Lecture notes: a nanobody against a bacterial Doc toxin

The target is the Doc toxin, also called death on curing protein, from a Campylobacterota bacterium; the chain shown may be one domain of it. Doc toxins are known for blocking protein synthesis in bacteria. The binder is a nanobody, a single antibody domain that grips mainly through three loops, CDR1, CDR2 and CDR3. Residues are numbered sequentially along each chain, not by an antibody scheme.

Target sequence: MNKIIFSKNATDALLSQASYIYQLTLDVNKADIYLDEMEDYIRNTLRIYPNIGRPAPELGLNIRKLVYKRYSILYRIENIQIEILSIYRENLPNI
Starting binder sequence: QVQLQESGGGLVQAGGSLRLSCTYSGQIFGISAIGWFRQAPGKERETVATISMSDGSTQYADAVKGRFTISRDNAKDTVYLEMNSLKPEDTAVYYCASITRPRKGTEYDNWGQGTQVTVSS

Predicted structure:
């Protein structure tokens, strides 16, 4: 069973996005719901399907990228640990 | 980090009322839930009431249901515990605690200093 850990960078990204949602909506509940939704999705998906994200070797050793809604989630698998490295808004490809 | 500060404790007669306050500061969105806990001398700490920061759902210990109310005031960054119909058995140090984001489960990992509530017979 893999232990899921959020890096400081990933934690800061989640909290910054929650603050941005609050600034747009003036609704603290919408910001808190975003946080619960993201944490639940990441944990529930990667606990069951740790390899679901595409390999992203261009970003580093053992890095995978999982897309959820408009967010990209970068994570690394090592031994029994999954570390969430970064979370950011995904832009559409220019194709 | 989030910091928690309790206030509003004191001495009250049985049947009386008190309102405890838990003011939180720092990274406010770093909290997924806040709870009130209590510890009487010689006893283990126990859950009194909890509130979810996202949907406002609450849970209460059986011993306080119908007498205590937990609520959140977002404008004041404060969670309250309104305690009514107090009994001598409610005498304890009351602690405010929070679950830090990202969650590692339901474990409360950030604690206030506590406030004494004494209910005299």
């Amino acid at each position: 069973m893999n232990k899921i850990i959020f890096s400081k960078n990933a934690t800061d990204a989640l909290l910054s996005q929650a603050s941005y949602i609050y600034q747009l909506t003036l609704d603290v509940n919408k910001a808190d719901i975003y946080l619960d939704e993201m944490e639940d999705y990441i944990r529930n998906t990667l606990r069951i399907y740790p390899n679901i994200g595409r390999p992203a070797p261009e970003l580093g050793l053992n890095i995978r990228k999982l897309v959820y809604k408009r967010y990209s989630i970068l994570y690394r698998i090592e031994n029994i640990q999954i570390e969430i490295l970064s979370i950011y808004r995904e832009n559409l490809p220019n194709i | 980090q989030v910091q928690l500060q309790e206030s509003g404790g004191g001495l009250v007669q049985a049947g009386g009322s008190l309102r405890l306050s838990c003011t939180y500061s720092g990274q406010i969105f770093g909290i997924s839930a806040i709870g009130w806990f209590r510890q009487a001398p010689g006893k283990e700490r126990e859950t009194v009431a909890t509130i979810s920061m996202s949907d406002g759902s609450t849970q209460y210990a059986d011993a306080v249901k119908g007498r205590f109310t937990i609520s959140r005031d977002n404008a004041k960054d404060t969670v309250y515990l309104e305690m009514n119909s107090l009994k001598p058995e409610d005498t304890a140090v009351y602690y405010c605690a929070s679950i830090t984001r990202p969650r590692k489960g339901t474990e409360y990992d950030n604690w206030g200093q506590g406030t004494q509530v004494t209910v005299s017979s």

The site lies mostly on the target's helices, with a strand at one edge. It offers two surfaces. One is largely nonpolar, formed by the target's Ala18, Ser19, Tyr22, Val28, Ala31 and Leu35. The other is acidic, with Asp32, Asp36, Glu39 and Asp40.

In the starting design, the binder's Phe29 in CDR1 covered the nonpolar patch. In CDR2, Ser54 lay against Asp32 and Ile33 and hydrogen-bonded to Asp36. In CDR3, Arg101 and Arg103 formed salt bridges with the acidic residues, while Pro102 between them touched Phe6, Thr11 and Glu39. Two framework residues helped: Arg72 paired with Asp32, and Asn74 rested on Val28.

All structures and binding outcomes here were computed, and none was measured in the laboratory. Each trial was compared with the running best, which at first was the starting design.

1. Where Phe29His + Lys104Trp was made, this binder's predicted affinity fell far below that of the running best, which stayed in place. Phe29 had covered the nonpolar patch from Ala18 to Leu35, while Lys104, in CDR3, had no lasting contact. The model could not place the variant reliably, so its new contacts cannot be read. Histidine is more polar than phenylalanine and probably suits that patch less well, but the two edits were not separated.

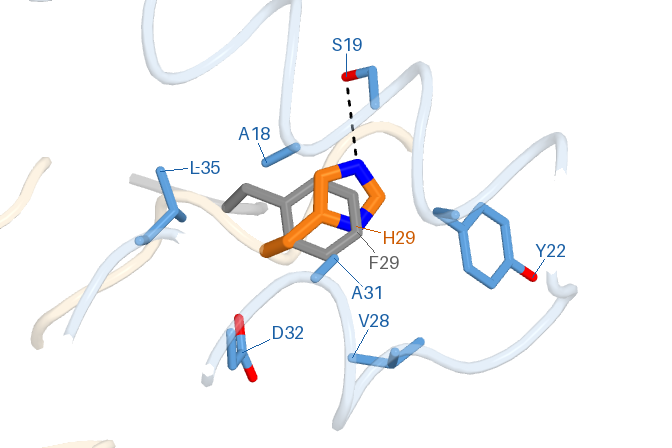
Close-up of Phe29His near the target's Ala18, Ser19, Tyr22, Val28, Ala31, Asp32 and Leu35, with the old side chain gray, the new one orange and target residues blue. In every panel, a dashed line is a polar contact in that particular model; the text goes by what most predictions agree on, which may be fewer bonds.

2. Variant Phe29Asp + Arg101Lys, scored against the target: a large predicted loss in affinity, and the running best was kept. Arg101 had paired with Asp32, Asp36 and Glu39 and lain against Leu35. Lysine keeps the positive charge, whereas aspartate puts a negative charge where an aromatic ring had met nonpolar residues. That swap is the likelier cause, though the variant had no dependable pose and the edits came together.

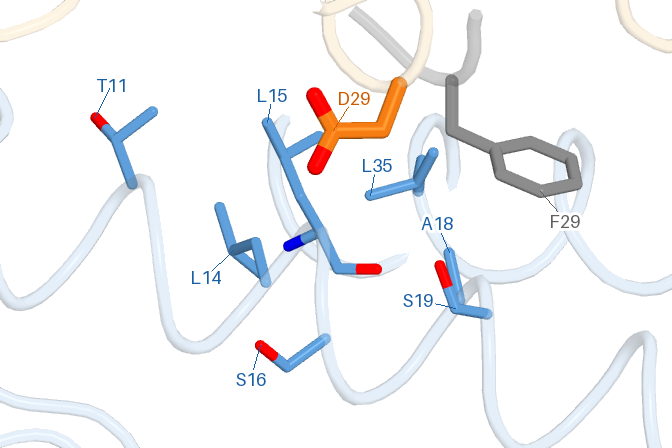
Close-up of Phe29Asp, laid onto the earlier design's pose, near the target's Thr11, Leu14, Leu15, Ser16, Ala18, Ser19 and Leu35.

3. Phe29Pro + Ile31Asp + Arg103Asn + Lys104Arg within the binding region was predicted to disfavor binding strongly, so nothing was carried forward. Phe29 had filled the nonpolar patch, Ile31 had made only slight contact with Asp32, and Arg103 had paired with Asp36, Glu39 and Asp40. Asparagine has no charge to offer those acids, which may have contributed. The model settled on no trustworthy placement, and four simultaneous edits cannot be ranked.

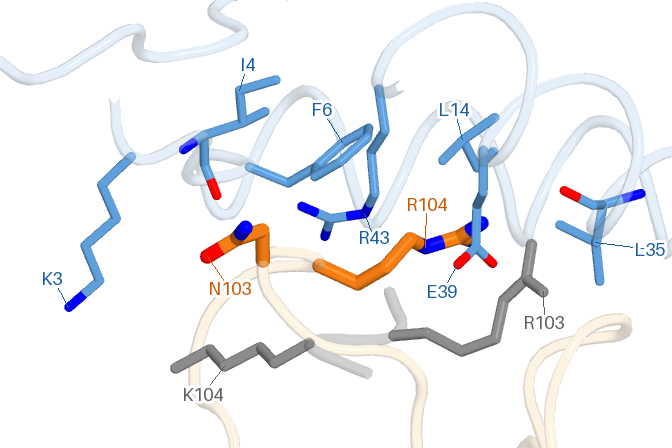
Close-up of Arg103Asn and Lys104Arg, laid onto the earlier design's pose, near the target's Lys3, Ile4, Phe6, Leu14, Leu35, Glu39 and Arg43.

4. Introducing Pro102Asp into the binder sharply decreased its predicted affinity for the target, and the running best stood. Here a single edit carried the whole effect. Pro102, in CDR3, had touched Phe6, Thr11 and Glu39. Aspartate would bring a negative charge close to the target's negative Glu39, a plausible reason for the loss. No reliable pose was available to show what replaced the old contacts.

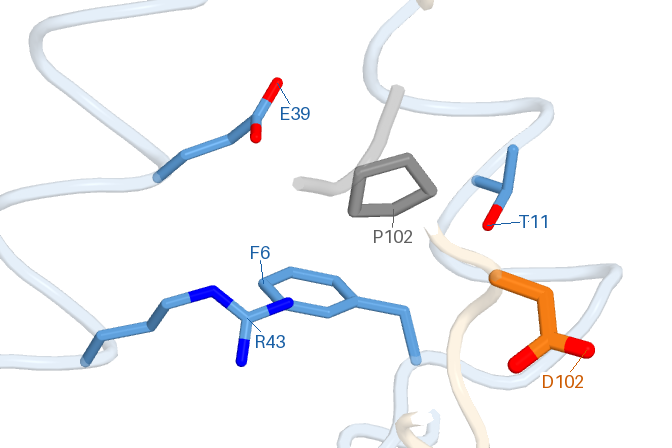
Close-up of Pro102Asp, laid onto the earlier design's pose, near the target's Phe6, Thr11, Glu39 and Arg43.

5. With Asp55Gly made, the binder was predicted to bind the target better, and the variant became the running best. Asp55, in CDR2, had no stable contact with the target; Gly55 made only a slight one with Asn29. The contacts therefore explain little. One possible reason is that the edit removed a negative charge from a binder facing an acidic surface.

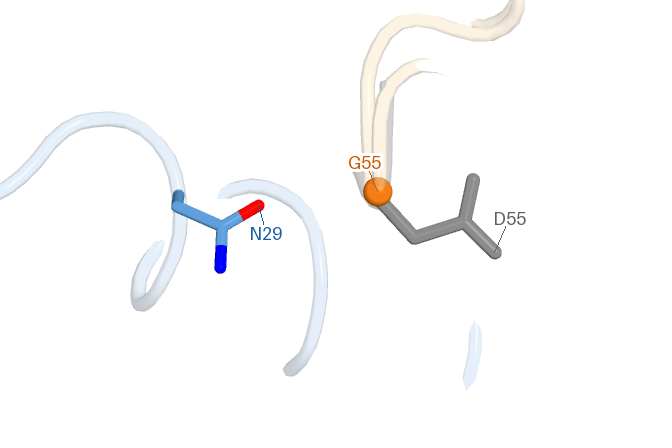
Close-up of Asp55Gly near the target's Asn29.

6. Where Phe29Asp + Met53Ala + Ser54Thr + Arg101Tyr was made, predicted affinity dropped far below the running best, which was retained. The edits touched the nonpolar patch through Phe29, a slight contact of Met53 with Asn29 and Asp32, the polar contacts of Ser54, and the salt bridges of Arg101. Tyrosine cannot replace arginine's positive charge, and aspartate is a poor match for the patch. Either could have mattered, but the pose was unreliable and no edit was isolated.

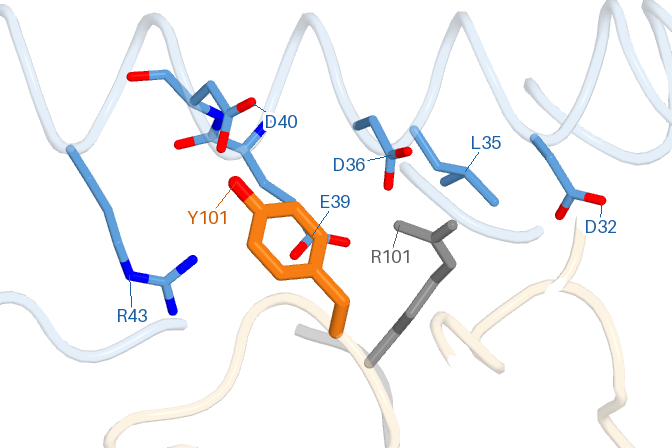
Close-up of Arg101Tyr, laid onto the earlier design's pose, near the target's Asp32, Leu35, Asp36, Glu39, Asp40 and Arg43.

7. Variant Phe29Thr, scored against the target: a large predicted loss in affinity, with the running best unchanged. Phe29 had touched six target residues; Thr29 kept only Ala18, giving up Ser19, Tyr22, Val28, Ala31 and Leu35. Threonine is smaller and probably cannot cover the same patch.

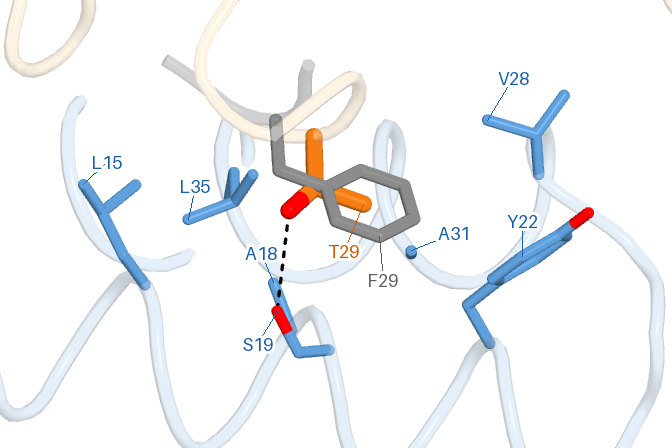
Close-up of Phe29Thr near the target's Leu15, Ala18, Ser19, Tyr22, Val28, Ala31 and Leu35.

8. Gly55Asp + Pro102Phe within the binding region was predicted to disfavor binding, and the running best kept Gly55 and Pro102. Asp55 again lacked a stable contact. Phe102 kept Phe6 and Glu39, gained Leu14 and Leu35, and lost Thr11. Elsewhere, Ser54 lost Ile33, while Arg103 lost its salt bridge with Asp36 and its backbone hydrogen bond to Glu39. Lys104 also came near the target's Lys3, a pairing of like charges. These losses may have outweighed the new nonpolar contact, but the edits were not separated.

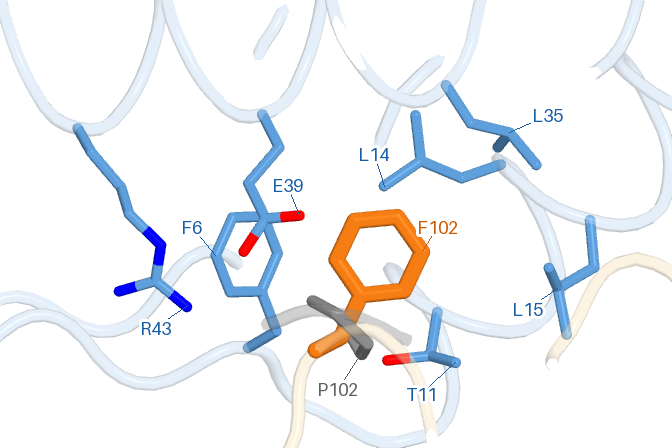
Close-up of Pro102Phe near the target's Phe6, Thr11, Leu14, Leu15, Leu35, Glu39 and Arg43.

9. Introducing Arg103His into the binder left its predicted affinity for the target about the same, so the edit was not carried forward. Arg103 had paired with Asp36, Glu39 and Asp40. His103 gave up those salt bridges but hydrogen-bonded to Glu39, stayed packed against it, and kept the backbone hydrogen bonds to Glu39 and Arg43. Arg101 lost its salt bridge with Glu39. The retained polar contacts probably made up for the lost charge pairs.

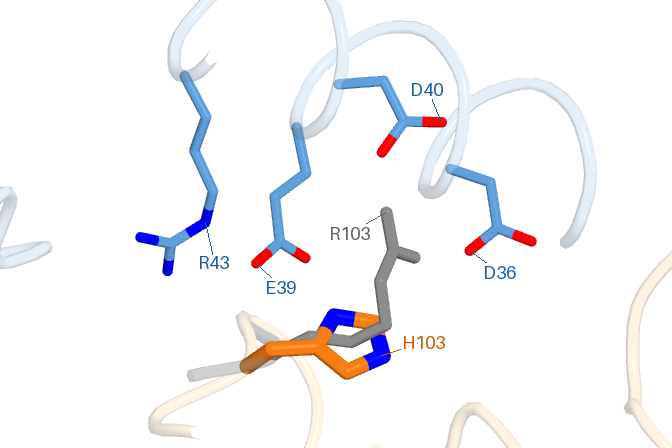
Close-up of Arg103His near the target's Asp36, Glu39, Asp40 and Arg43.

10. With Ser54Asn + Pro102Phe made, the binder was predicted to bind the target worse, and the running best remained. Ser54 had contacted Asp32 and Ile33 and hydrogen-bonded to Asp36; Asn54 held none of these steadily. Phe102 again reached Leu14 and Leu35, while Arg103 lost several contacts with Asp36 and Glu39. The lost polar contacts may explain the result, though neither edit can be blamed alone.

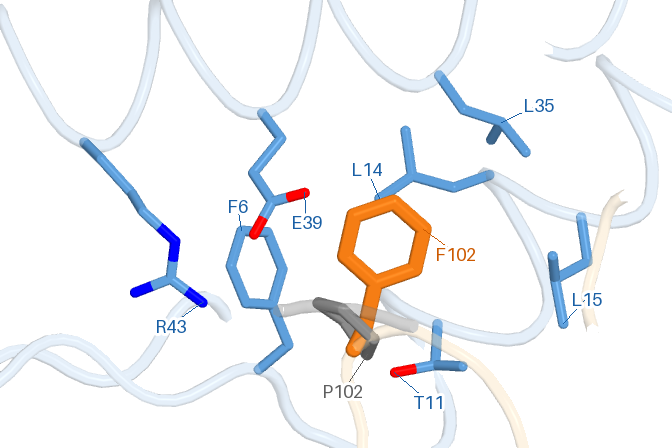
Close-up of Pro102Phe, from the variant with Ser54Asn, near the target's Phe6, Thr11, Leu14, Leu15, Leu35, Glu39 and Arg43.

11. Where Phe29Lys + Arg101Glu + Pro102Ser + Arg103Thr was made, predicted affinity fell far below the running best, which was kept. The edits altered the aromatic contact in CDR1 and three neighboring positions in CDR3. Glu101 would set a negative charge against Asp32, Asp36 and Glu39, where Arg101 had been attracted. That reversal is a likely contributor, but the model gave no firm placement and the four effects remain mixed.

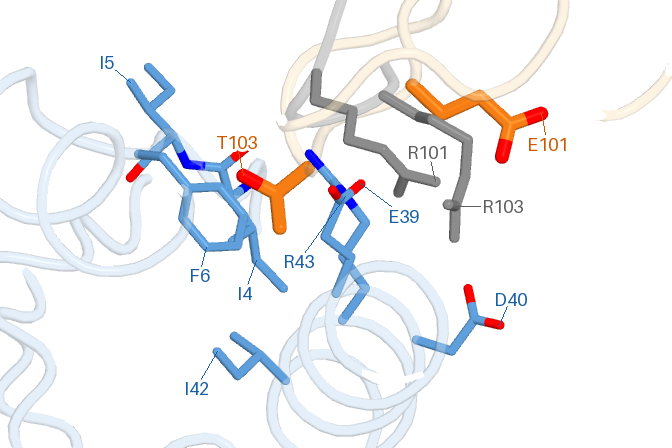
Close-up of Arg103Thr and Arg101Glu, laid onto the earlier design's pose, near the target's Ile4, Ile5, Phe6, Glu39, Asp40, Ile42 and Arg43.

12. Variant Phe29Trp, scored against the target: no clear change in predicted affinity, and the running best kept Phe29. Trp29 held every contact Phe29 had made, from Ala18 through Leu35, and added Asp32. Both side chains are large and aromatic, which probably explains why the patch accepted either. The extra contact brought no visible benefit.

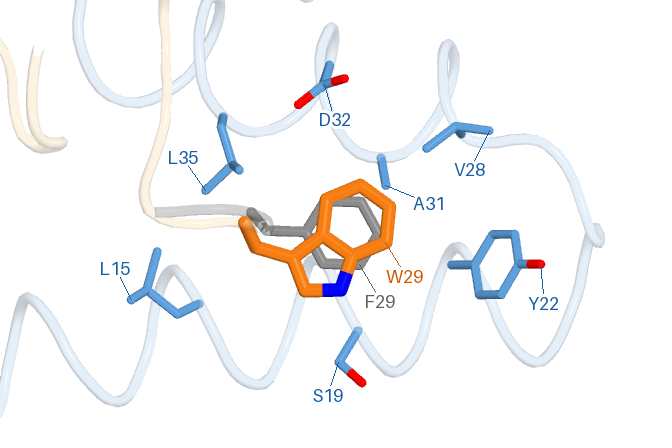
Close-up of Phe29Trp near the target's Leu15, Ser19, Tyr22, Val28, Ala31, Asp32 and Leu35.

13. Phe29Pro within the binding region was predicted to disfavor binding strongly, leaving the running best in place. This substitution had appeared earlier among several edits; here it stood alone. Proline is smaller than phenylalanine and has no aromatic ring, so it probably covers the patch poorly. The model offered no dependable pose to confirm this.

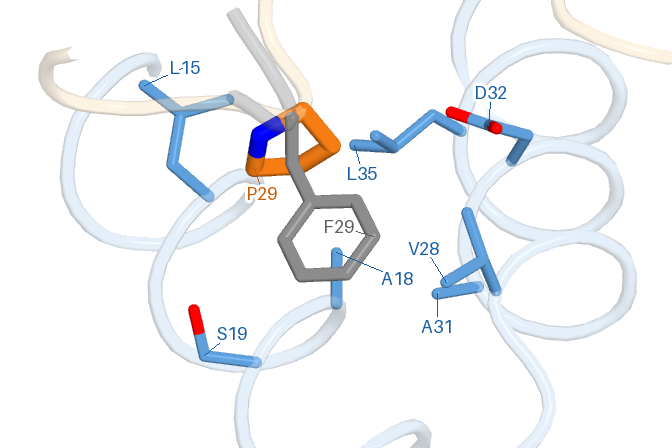
Close-up of Phe29Pro, laid onto the earlier design's pose, near the target's Leu15, Ala18, Ser19, Val28, Ala31, Asp32 and Leu35.

14. Introducing Gly30Ile + Ser54Thr + Pro102Phe + Lys104Arg into the binder increased its predicted affinity for the target, and all four edits entered the running best. Ile30 packed against Leu15, which Gly30 had only grazed. Thr54 kept Ser54's contacts and added a side-chain hydrogen bond to the backbone of Asp32. Phe102 reached Leu14 and Leu35, and its backbone hydrogen-bonded to Glu39. Arg104 lay against Lys3 despite their like charges. Arg101 and Arg103 lost some acidic partners. Added nonpolar contact probably helped overall, but no single edit earns the credit.

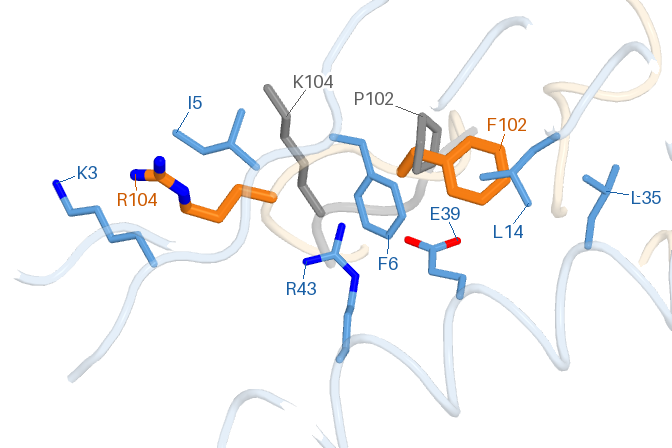
Close-up of Pro102Phe and Lys104Arg near the target's Lys3, Ile5, Phe6, Leu14, Leu35, Glu39 and Arg43.

15. With Thr54Ser + Phe102Pro made, the binder was predicted to bind the target far worse, so Thr54 and Phe102 stayed in the running best. Both changes restored residues that had served in earlier designs, now beside Ile30 and Arg104. The value of these positions may therefore depend on their neighbors. With no reliable pose, the contacts cannot explain so large a drop.

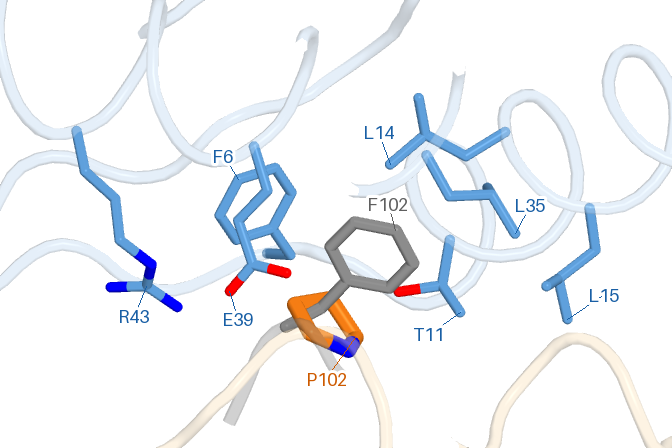
Close-up of Phe102Pro near the target's Phe6, Thr11, Leu14, Leu15, Leu35, Glu39 and Arg43.

16. Where Ser52Arg + Gly105Trp was made, this binder's predicted affinity climbed, and both edits joined the running best. Ser52, in CDR2, had lacked a stable contact; Arg52 formed a salt bridge with Asp36. Trp105, in CDR3, had no steady contact, as was true of Gly105. Attraction between opposite charges makes Arg52 the likelier contributor, although neither edit was tested alone.

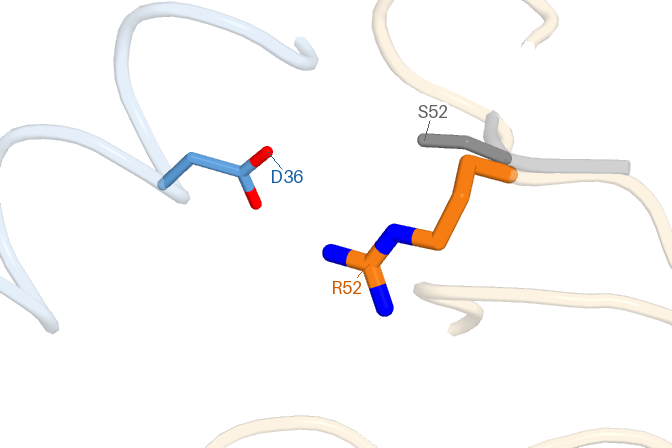
Close-up of Ser52Arg near the target's Asp36.

17. Variant Phe29Pro, scored against the target: a large predicted loss in affinity, and the running best was retained. The same substitution was now set in a binder with additional contacts in CDR1, CDR2 and CDR3. Those contacts did not rescue it. The loss of the large aromatic side chain again seems the simplest reason, though the pose was too uncertain to show the new arrangement.

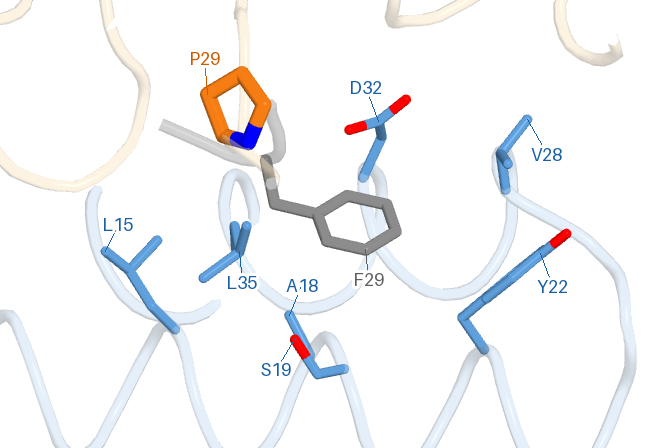
Close-up of Phe29Pro, laid onto the earlier design's pose, near the target's Leu15, Ala18, Ser19, Tyr22, Val28, Asp32 and Leu35.

18. Phe29Met within the binding region was predicted to disfavor binding, though less severely than Phe29Pro, and the running best kept Phe29. Met29 still touched Ala18, Ser19 and Tyr22 but lost Val28, Ala31 and Leu35. Methionine is nonpolar but not aromatic, and probably filled only part of the patch.

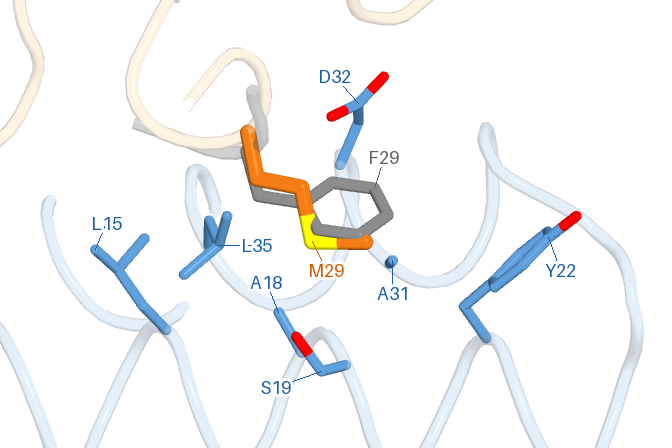
Close-up of Phe29Met near the target's Leu15, Ala18, Ser19, Tyr22, Ala31, Asp32 and Leu35.

The overall best was the design from trial 16. It carried Gly30Ile, Ser52Arg, Ser54Thr, Asp55Gly, Pro102Phe, Lys104Arg and Gly105Trp, and was predicted to bind far better than the starting design.

Best binder sequence: QVQLQESGGGLVQAGGSLRLSCTYSGQIFIISAIGWFRQAPGKERETVATIRMTGGSTQYADAVKGRFTISRDNAKDTVYLEMNSLKPEDTAVYYCASITRFRRWTEYDNWGQGTQVTVSS

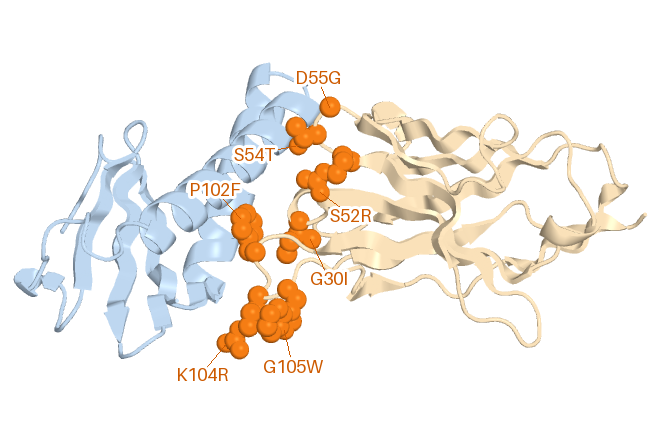
The whole final complex, with the target pale blue, the binder pale orange and the side chains that differ from the start shown as orange spheres.

What does this target want from a binder? The predictions favor a large aromatic side chain at position 29, over the target's nonpolar patch. Phenylalanine and tryptophan scored alike, methionine was worse, and threonine and proline were far worse. Histidine, aspartate and lysine appeared only in failing combinations, so their separate effects are less certain.

Facing the acidic residues, the predictions favor positive charge. Arg101 pairs with Asp32 and Asp36, and Arg52 probably helps through Asp36. Arg72 also pairs with Asp32, though it was never varied. Position 103 is more forgiving, since histidine did about as well as arginine. Negative charge is best avoided at position 102, and probably at 101. Gly55 was preferred to aspartate when tested alone.

The remaining lessons depend on context. Thr54 offers polar contacts with Asp32 and Asp36, while Ile30 and Phe102 extend the nonpolar contact to Leu15, Leu14 and Leu35. Yet Phe102 accompanied losses in two combinations and a gain in another, so it should be judged together with its neighbors. Arg104 and Trp105 were also never isolated, and Trp105 showed no steady contact to explain a benefit.